Fitting a minibinder to a GntR C-terminal domain

How does a small protein cover a surface where oily and charged side chains sit next to one another? Burying the nonpolar groups is favorable, but any charge covered along with them loses water and needs a new partner. That is the problem posed by this largely helical site on a GntR C-terminal domain-containing protein from Corynebacterium.

The target sequence is: MEEADLIEFSRNRGFQIVETKLSDVAQTFDMRLALEPRIAARAAKFRTPAQIEQMREILQAMQTHAQAGDEAVFFSWDKRLHDVILEAGGSTRAQDTLARLRMHTRILTHSTVRSERSLTEVNAQHLHIVEAIADGDAAALANAALLDARVEEIWEAHTGEF

We start from this 94-residue minibinder: SDELYREFKRLQRDDFDSFDDYLDYADEELGYTDEEYIDLAYQFMKTVLGFSEDFLRQFRDMPEEEAYAVARTFLALAFVYFRENSPIGDFLLN

Modelled complex:
């Protein structure tokens, strides 16, 4: 969807470029914070050995394409990795929605890059989540979900008096 | 400013069990106002996250209430990513 969708969207509209709004990116991260940590924590509890093997096979494929610089194929495997995690967490209905949200927030990583973050660095970061799931460390994954809920409560207390 | 480095180090320390504990400390001990949270978030987006000038301009031009909502989001992400040094932070950024 994401960088390619933004460019293709513009071409489909006769060269009008749709600028990404910071507020939209922030709201996208709000939605991801509400859903992904909880689902990942469930995956750590309920994943099967076959799902762990599948995640590791996907990581190996991603490493190969990262080293080759094949970005489009790398991110298609990235989607597969996330989808297996969401399935292991019992939330296959969320797969397409969260894929769209991830693509929107990928702009954040591009806008932070004055120095390049390589595909191999991106893939190394995925190892951390897969190992936490394989180890069954649901608590490490759930803390972000609890934190987001507490931040929302604090936000409402400061601004919700309207 | 030096305040950004101090705040980054607070986010990374294990003295705070949760973001809630950090916010209580910041509010009670440091006396941060909404405007100060917004300024901290701006510095965070600019120097730590490296946001484009287009994004920084959008943030500067926002009404204060909207800017605080955006600031809250990115400060929570920073706490998750840097404080926990956790796999979920890596997952959320990718």
């Amino acid at each position: 969807m994401e960088e390619a969708d933004l460019i293709e969207f513009s071409r489909n509209r006769g060269f009008q470029i749709v600028e990404t709004k910071l507020s939209d990116v922030a709201q996208t991260f709000d939605m991801r914070l509400a859903l992904e940590p909880r689902i990942a924590a469930r995956a750590a509890k309920f994943r099967t050995p076959a799902q762990i093997e599948q995640m590791r096979e996907i990581l190996q494929a991603m490493q190969t394409h990262a080293q080759a610089g094949d970005e489009a194929v790398f991110f298609s495997w990235d989607k597969r990795l996330h989808d297996v995690i969401l399935e292991a967490g019992g939330s296959t209905r969320a797969q397409d929605t969260l894929a769209r949200l991830r693509m929107h927030t990928r702009i954040l990583t591009h806008s932070t890059v004055r120095s390049e973050r390589s595909l191999t660095e991106v893939n190394a970061q995925h190892l951390h989540i897969v190992e936490a799931i394989a180890d069954g460390d649901a608590a490490a994954l759930a803390n972000a979900a609890l934190l987001d809920a507490r931040v929302e409560e604090i936000w409402e207390a400061h601004t919700g008096e309207f | 400013s030096d305040e950004l480095y101090r705040e980054f180090k607070r986010l990374q320390r294990d003295d705070f069990d949760s973001f809630d504990d950090y916010l209580d400390y910041a509010d009670e001990e440091l006396g941060y106002t909404d405007e100060e949270y917004i300024d901290l978030a701006y510095q965070f987006m600019k120097t730590v996250l490296g946001f484009s000038e287009d994004f920084l301009r959008q943030f500067r031009d926002m009404p204060e209430e909207e800017a605080y909502a955006v600031a809250r989001t990115f400060l929570a992400l920073a706490f998750v990513y840097f404080r926990e040094n956790s796999p979920i932070g890596d997952f959320l950024l990718n």

Every structure here is predicted, and every change in binding is a computational model's judgment of an interface, not a measurement.

At the start, binder helices 3 to 5 surround the target's Leu22. Helix 5 continues past the target's Ala26, Phe29, Asp30 and Leu33, and helix 6 lies against its Arg32, Glu36, Pro37 and Ile129. Each trial applies one or more swaps to the baseline, the best design so far.

Trial 1. T73A reduces predicted binding sharply. The binder's Thr73, in helix 5, rests against the target's Ala26 and Asp30 and hydrogen bonds to Asp30. Alanine has no hydroxyl to offer, and the variant cannot be placed on the target with confidence. The likely lesson is that a carboxylate under the binder needs its partner, although the smaller side chain also gives up some packing.

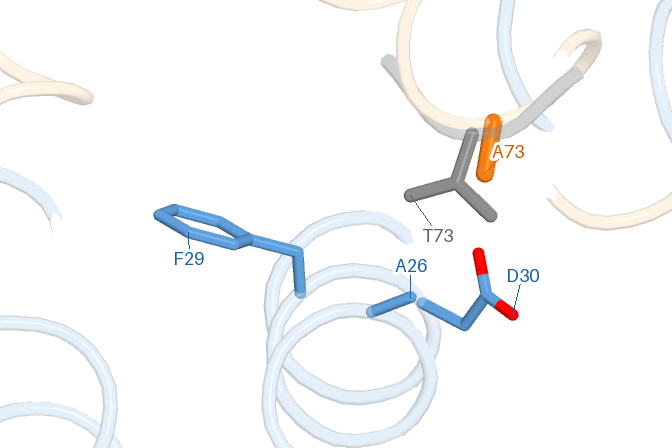
T73A beside the target's Ala26, Phe29 and Asp30, with the old side chain gray, the new one orange and target residues blue. Here and below, any dashes link polar atoms that lie close in one sampled model; only those that persist from model to model count as bonds in the text.

Trial 2. With E65K, predicted binding is essentially unchanged. This helix 5 position makes no lasting contact with the target as either glutamate or lysine. The pose does shift, bringing the binder's Tyr5 to target Trp155 and its Phe51 to target Val113, but without net benefit. The charge reversal seems to be too far from the interface to matter, and we keep the baseline.

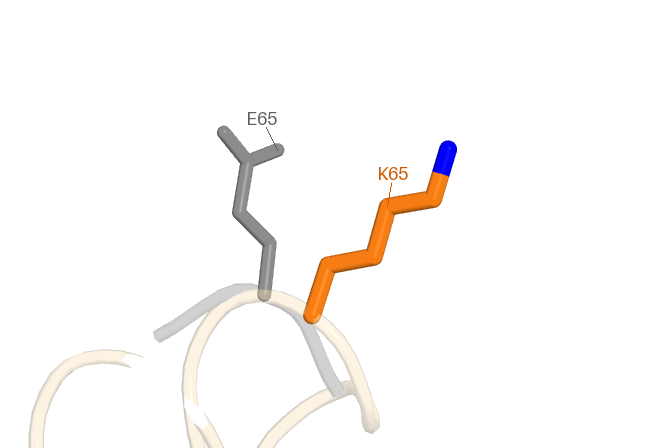
E65K, with no target residue close enough to be drawn.

Trial 3. R72V is predicted to be deleterious. Arg72, also in binder helix 5, has no persistent target contact, yet the valine variant has no reliable pose. The contacts do not explain this. Valine is a poorer helix former than arginine and removes a positive charge, and either could contribute.

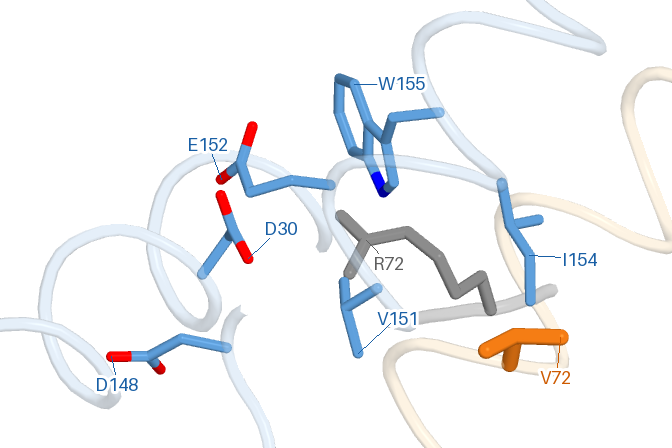
R72V, with target residues including Asp30, Asp148, Glu152 and Trp155.

Trial 4. L93Y brings a large predicted loss. Leu93, near the end of binder helix 6, only grazes the target's Phe29 and Arg117. With tyrosine there, the model no longer settles on a binding arrangement. So slight a contact hardly accounts for the loss, and I would suspect that the longer, rigid ring and its hydroxyl are difficult to accommodate.

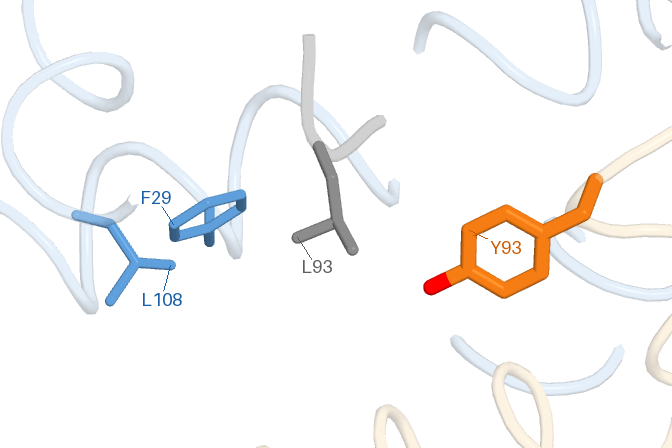
L93Y near the target's Phe29 and Leu108.

Trial 5. Computed binding goes down with F19W/L49V/Y68E. These positions lie in binder helices 2, 3 and 5, and none is in steady contact with the target. Even so, the variant's pose is uncertain. Enlarging one hydrophobic side chain, shrinking another and trading a ring for a charge may disturb the binder's own fold, but we cannot single out a swap.

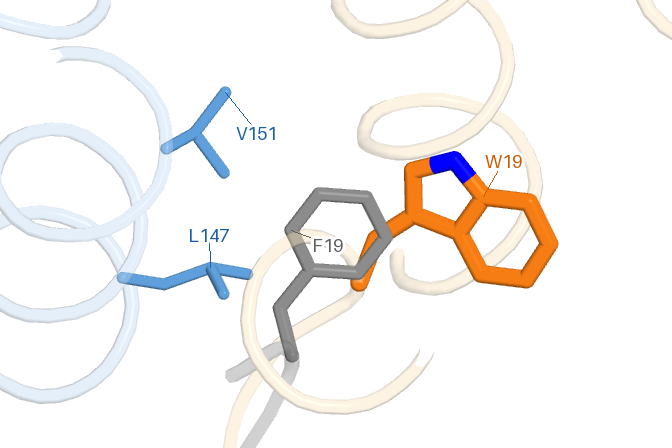
F19W with the target's Leu147 and Val151.

Trial 6. P87L/I88A/D90Y is predicted to be neutral. In the loop before helix 6, binder Pro87 touches the target's His128 and Ile129. Leucine keeps His128 and reaches Ala140, with which it forms a backbone-to-backbone hydrogen bond. Ala88 retains isoleucine's contact with target Pro37 but loses Leu141, while Tyr90 extends aspartate's contact with target Gln125 to His128 and Ile129. Nearby, binder Phe91 gains target Ala40 but loses its backbone hydrogen bond to Arg32, and binder Asn94 gains one to target His82. Gains and losses appear to cancel, and the baseline stays.

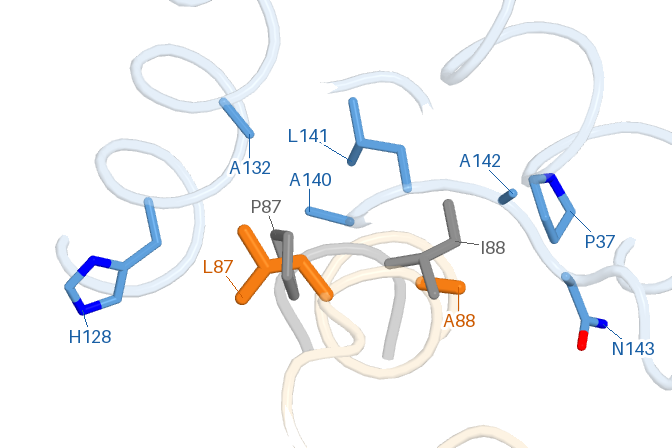
P87L and I88A among target residues including Pro37, His128, Ala140 and Leu141.

Trial 7. I88W is far inferior by the score. The binder's Ile88 fits against the target's Pro37 and Leu141, a nonpolar patch well suited to an aliphatic side chain. Tryptophan leaves the complex without a convincing pose. Since alanine was tolerated here alongside other swaps, the trouble is more plausibly excess bulk than the loss of isoleucine itself.

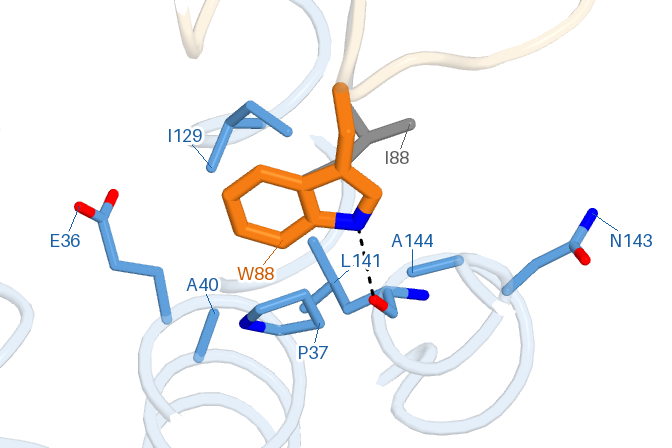
I88W with target residues including Glu36, Pro37, Ile129 and Leu141.

Trial 8. For A69I/L77G/I88M, computed binding drops steeply. Binder Ala69 has no regular target partner, but Leu77, further along helix 5, covers the target's Phe29 and Leu33. Glycine removes that side chain and tends to loosen a helix, while methionine puts a longer, more flexible chain where Ile88 meets target Pro37 and Leu141. No dependable pose emerges. L77G is my main suspect, though this trial does not isolate it.

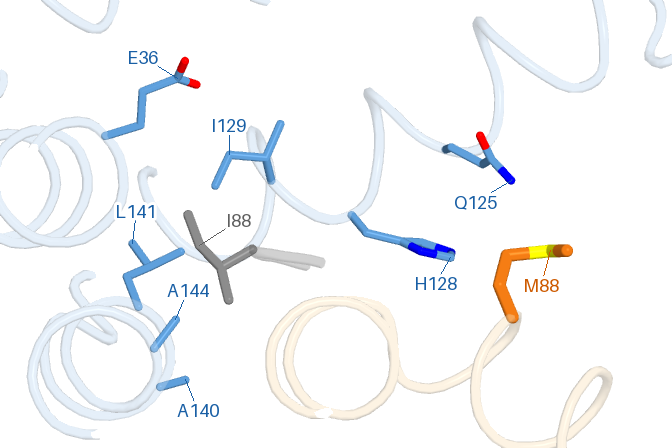
I88M with target residues including Glu36, Ile129, Ala140 and Leu141.

Trial 9. Predicted binding is greatly reduced by Q58Y/F79V/D90S. In binder helix 4, Gln58 hydrogen bonds to the target backbone at Thr20 and Leu22 and lies against Lys21 and Leu22. Tyrosine is unlikely to reproduce the geometry of that amide. Binder Phe79 has no stable target contact, and Asp90 touches target Gln125. The variant's placement is unresolved, so the loss of the glutamine's bonds is only a plausible cause among the three changes.

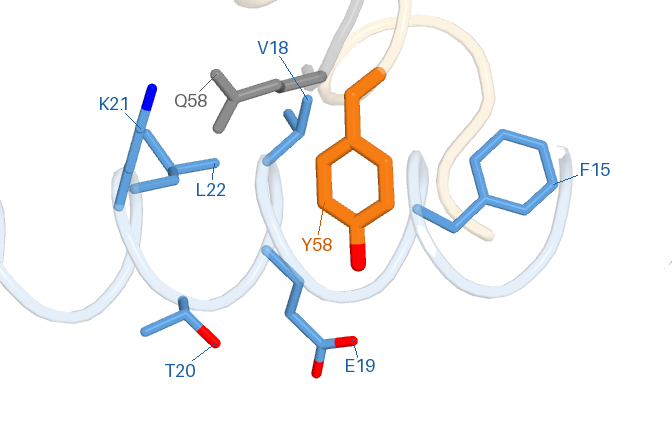
Q58Y beside target residues including Thr20, Lys21 and Leu22.

Trial 10. A69R leaves computed binding about where it was. Neither side chain at this helix 5 position holds a contact with the target. As the pose shifts, binder Asp90 picks up target Ile129 and binder Phe91 picks up Ala40, while binder Leu77 slips off target Leu33 and Pro87 off Ile129. The added charge finds no partner, and we are still on the starting design.

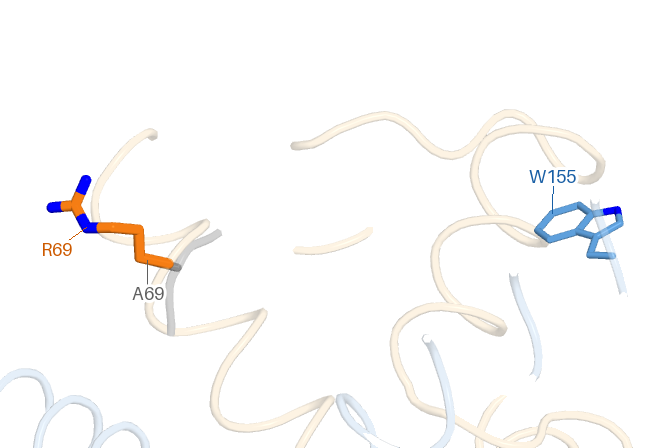
A69R with the target's Trp155.

Trial 11. L23F/P87K/L92M is predicted to be strongly deleterious. Leu23, in binder helix 2, does not engage the target. The other two do: Pro87 meets target His128 and Ile129, and Leu92 lies along Arg32, Leu33 and Glu36, with a backbone hydrogen bond to Arg32. The model cannot dock this variant with any certainty. Leucine was tolerated at 87 in trial 6, so lysine's charge beside Ile129 may be more troublesome than losing the proline, but the other swaps could equally be responsible.

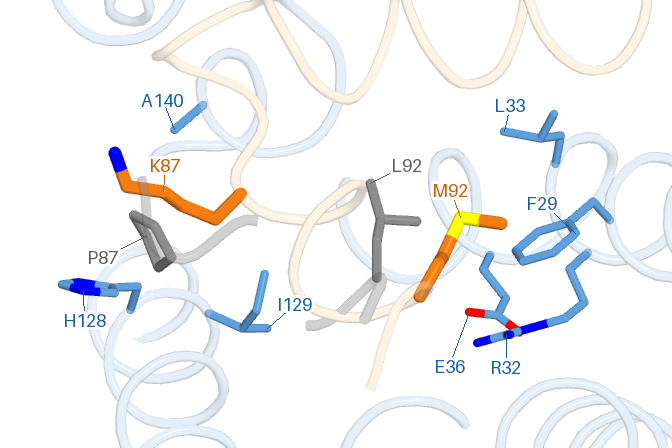
L92M and P87K with target residues including Arg32, Leu33, His128 and Ile129.

Trial 12. F51G/S52D/L77N gives a large predicted loss. Binder Phe51, in the loop between helices 3 and 4, helps cover target Leu22, and its neighbor Ser52 just brushes target Ser111. Glycine removes the ring, aspartate adds a charge, and asparagine puts a polar amide where Leu77 meets target Phe29 and Leu33. No trustworthy pose remains. Giving up hydrophobic cover at both patches is a reasonable explanation, although we cannot apportion the loss.

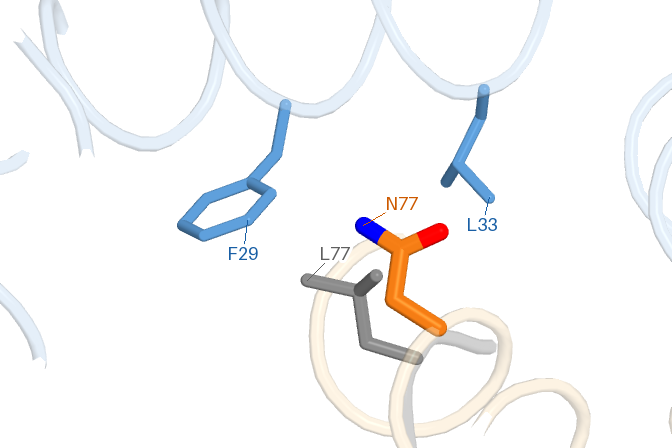
L77N beside the target's Phe29 and Leu33.

Trial 13. With F91E, computed binding goes down a long way. The ring of binder Phe91 sits among the target's Glu36, His82, Ile85 and Ile129, and its backbone hydrogen bonds to Arg32. The glutamate variant has no well-defined pose. In the same position, its carboxylate would be buried against isoleucines and close to the like charge of Glu36, which probably explains why this pocket prefers the ring.

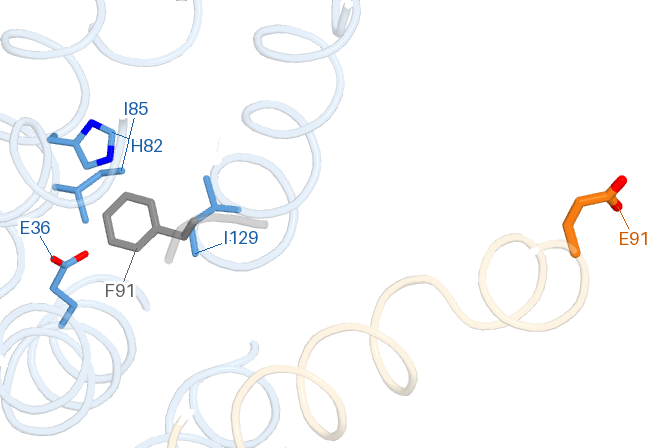
F91E with the target's Glu36, His82, Ile85 and Ile129.

Trial 14. Predicted binding is improved by V80L/D90Y/L92I. Binder Val80 contacts target Ala144, whereas leucine only skims Leu33 and Asn143. Tyr90 touches target Gln125, as aspartate did. Ile92 keeps the target's Arg32 and Leu33, including the backbone hydrogen bond to Arg32, and trades Glu36 for Phe29 and Pro37. Binder Phe91 loses its own bond to Arg32. The more nonpolar surroundings of Ile92 may help, but the gain belongs to the set, and all three swaps enter the baseline.

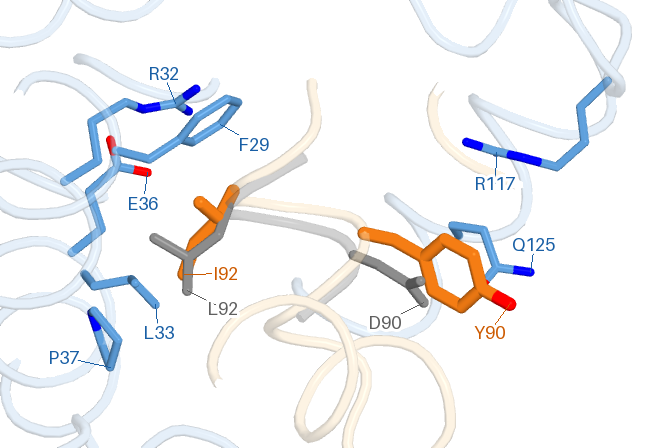
L92I and D90Y with target residues including Phe29, Arg32, Leu33, Pro37 and Gln125.

Trial 15. L93I is superior by the score. In the current baseline, binder Leu93 makes only glancing contact with target Phe29, and isoleucine is just as marginal against Arg32 and Arg117. The clearer changes are elsewhere: binder Tyr81 now contacts and hydrogen bonds to target Gln125, and binder Tyr90 reaches target Ile129. Where tyrosine was costly, this compact branched side chain may let its neighbors seat better. We carry it forward.

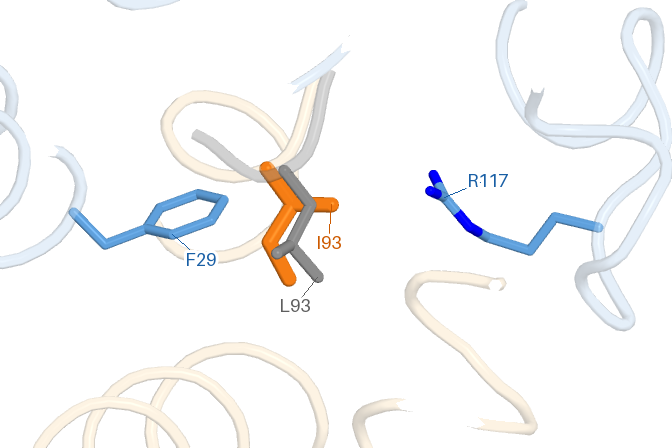
L93I with the target's Phe29 and Arg117.

Trial 16. F55L/F59H/A76R yields a predicted gain. In helix 4, binder Phe55 contacts the target's Thr20, Val25, Leu108 and Thr109, while the smaller leucine settles on Leu22 and Leu108. His59 preserves phenylalanine's contact with target Leu22. In helix 5, Ala76 scarcely reaches target Leu33 and Leu146, but arginine lies against Leu33 and Arg150 and forms a salt bridge with Asp148. A long aliphatic stem with a charged tip suits such a mixed surface, though its contribution is not isolated. All three swaps are kept.

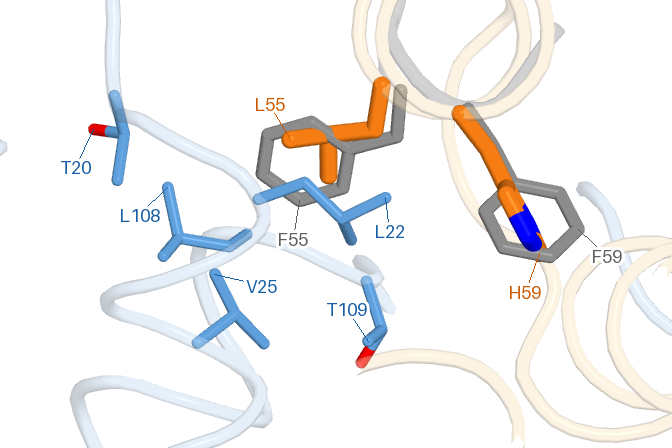
F55L and F59H with the target's Thr20, Leu22, Val25, Leu108 and Thr109.

That variant is the best overall. It carries F55L/F59H/A76R/V80L/D90Y/L92I/L93I, has a confidently modelled interface, and is far superior to the start in predicted binding.

Its sequence is: SDELYREFKRLQRDDFDSFDDYLDYADEELGYTDEEYIDLAYQFMKTVLGFSEDLLRQHRDMPEEEAYAVARTFLRLAFLYFRENSPIGYFIIN

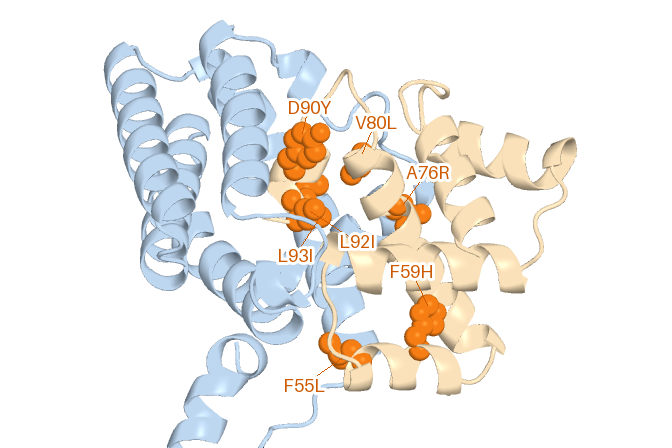
The final complex, with the target pale blue, the binder pale orange and side chains that differ from the start shown as orange spheres.

So what does this target want? The predictions favor mostly nonpolar cover for its exposed hydrophobic residues. Binder Met45, Phe51, Leu55, Met62, Val70 and Phe74 gather around target Leu22, and binder Leu77 covers target Phe29 and Leu33. In helix 6, they favor a ring at 91 for the pocket by target Ile85 and Ile129, a modest aliphatic side chain at 88, and isoleucine at 93. Tyr90 and Ile92 fit here too, though they were tested only in combinations.

Polar groups are favored where they have a partner. The best-supported case is binder Thr73 with target Asp30. The final model also pairs binder Gln58 with the target backbone at Thr20 and Leu22, Tyr81 with target Gln125, and Arg76 with target Asp148.

The predictions argue against tryptophan at 88, tyrosine at 93, an acid at 91 and removing the hydroxyl at 73. Less directly, they discourage stripping the hydrophobic side chains from 51 and 77. Even positions without steady contacts call for care, since added positive charge at 65 or 69 makes little predicted difference, while replacing Arg72 with valine reduces computed binding.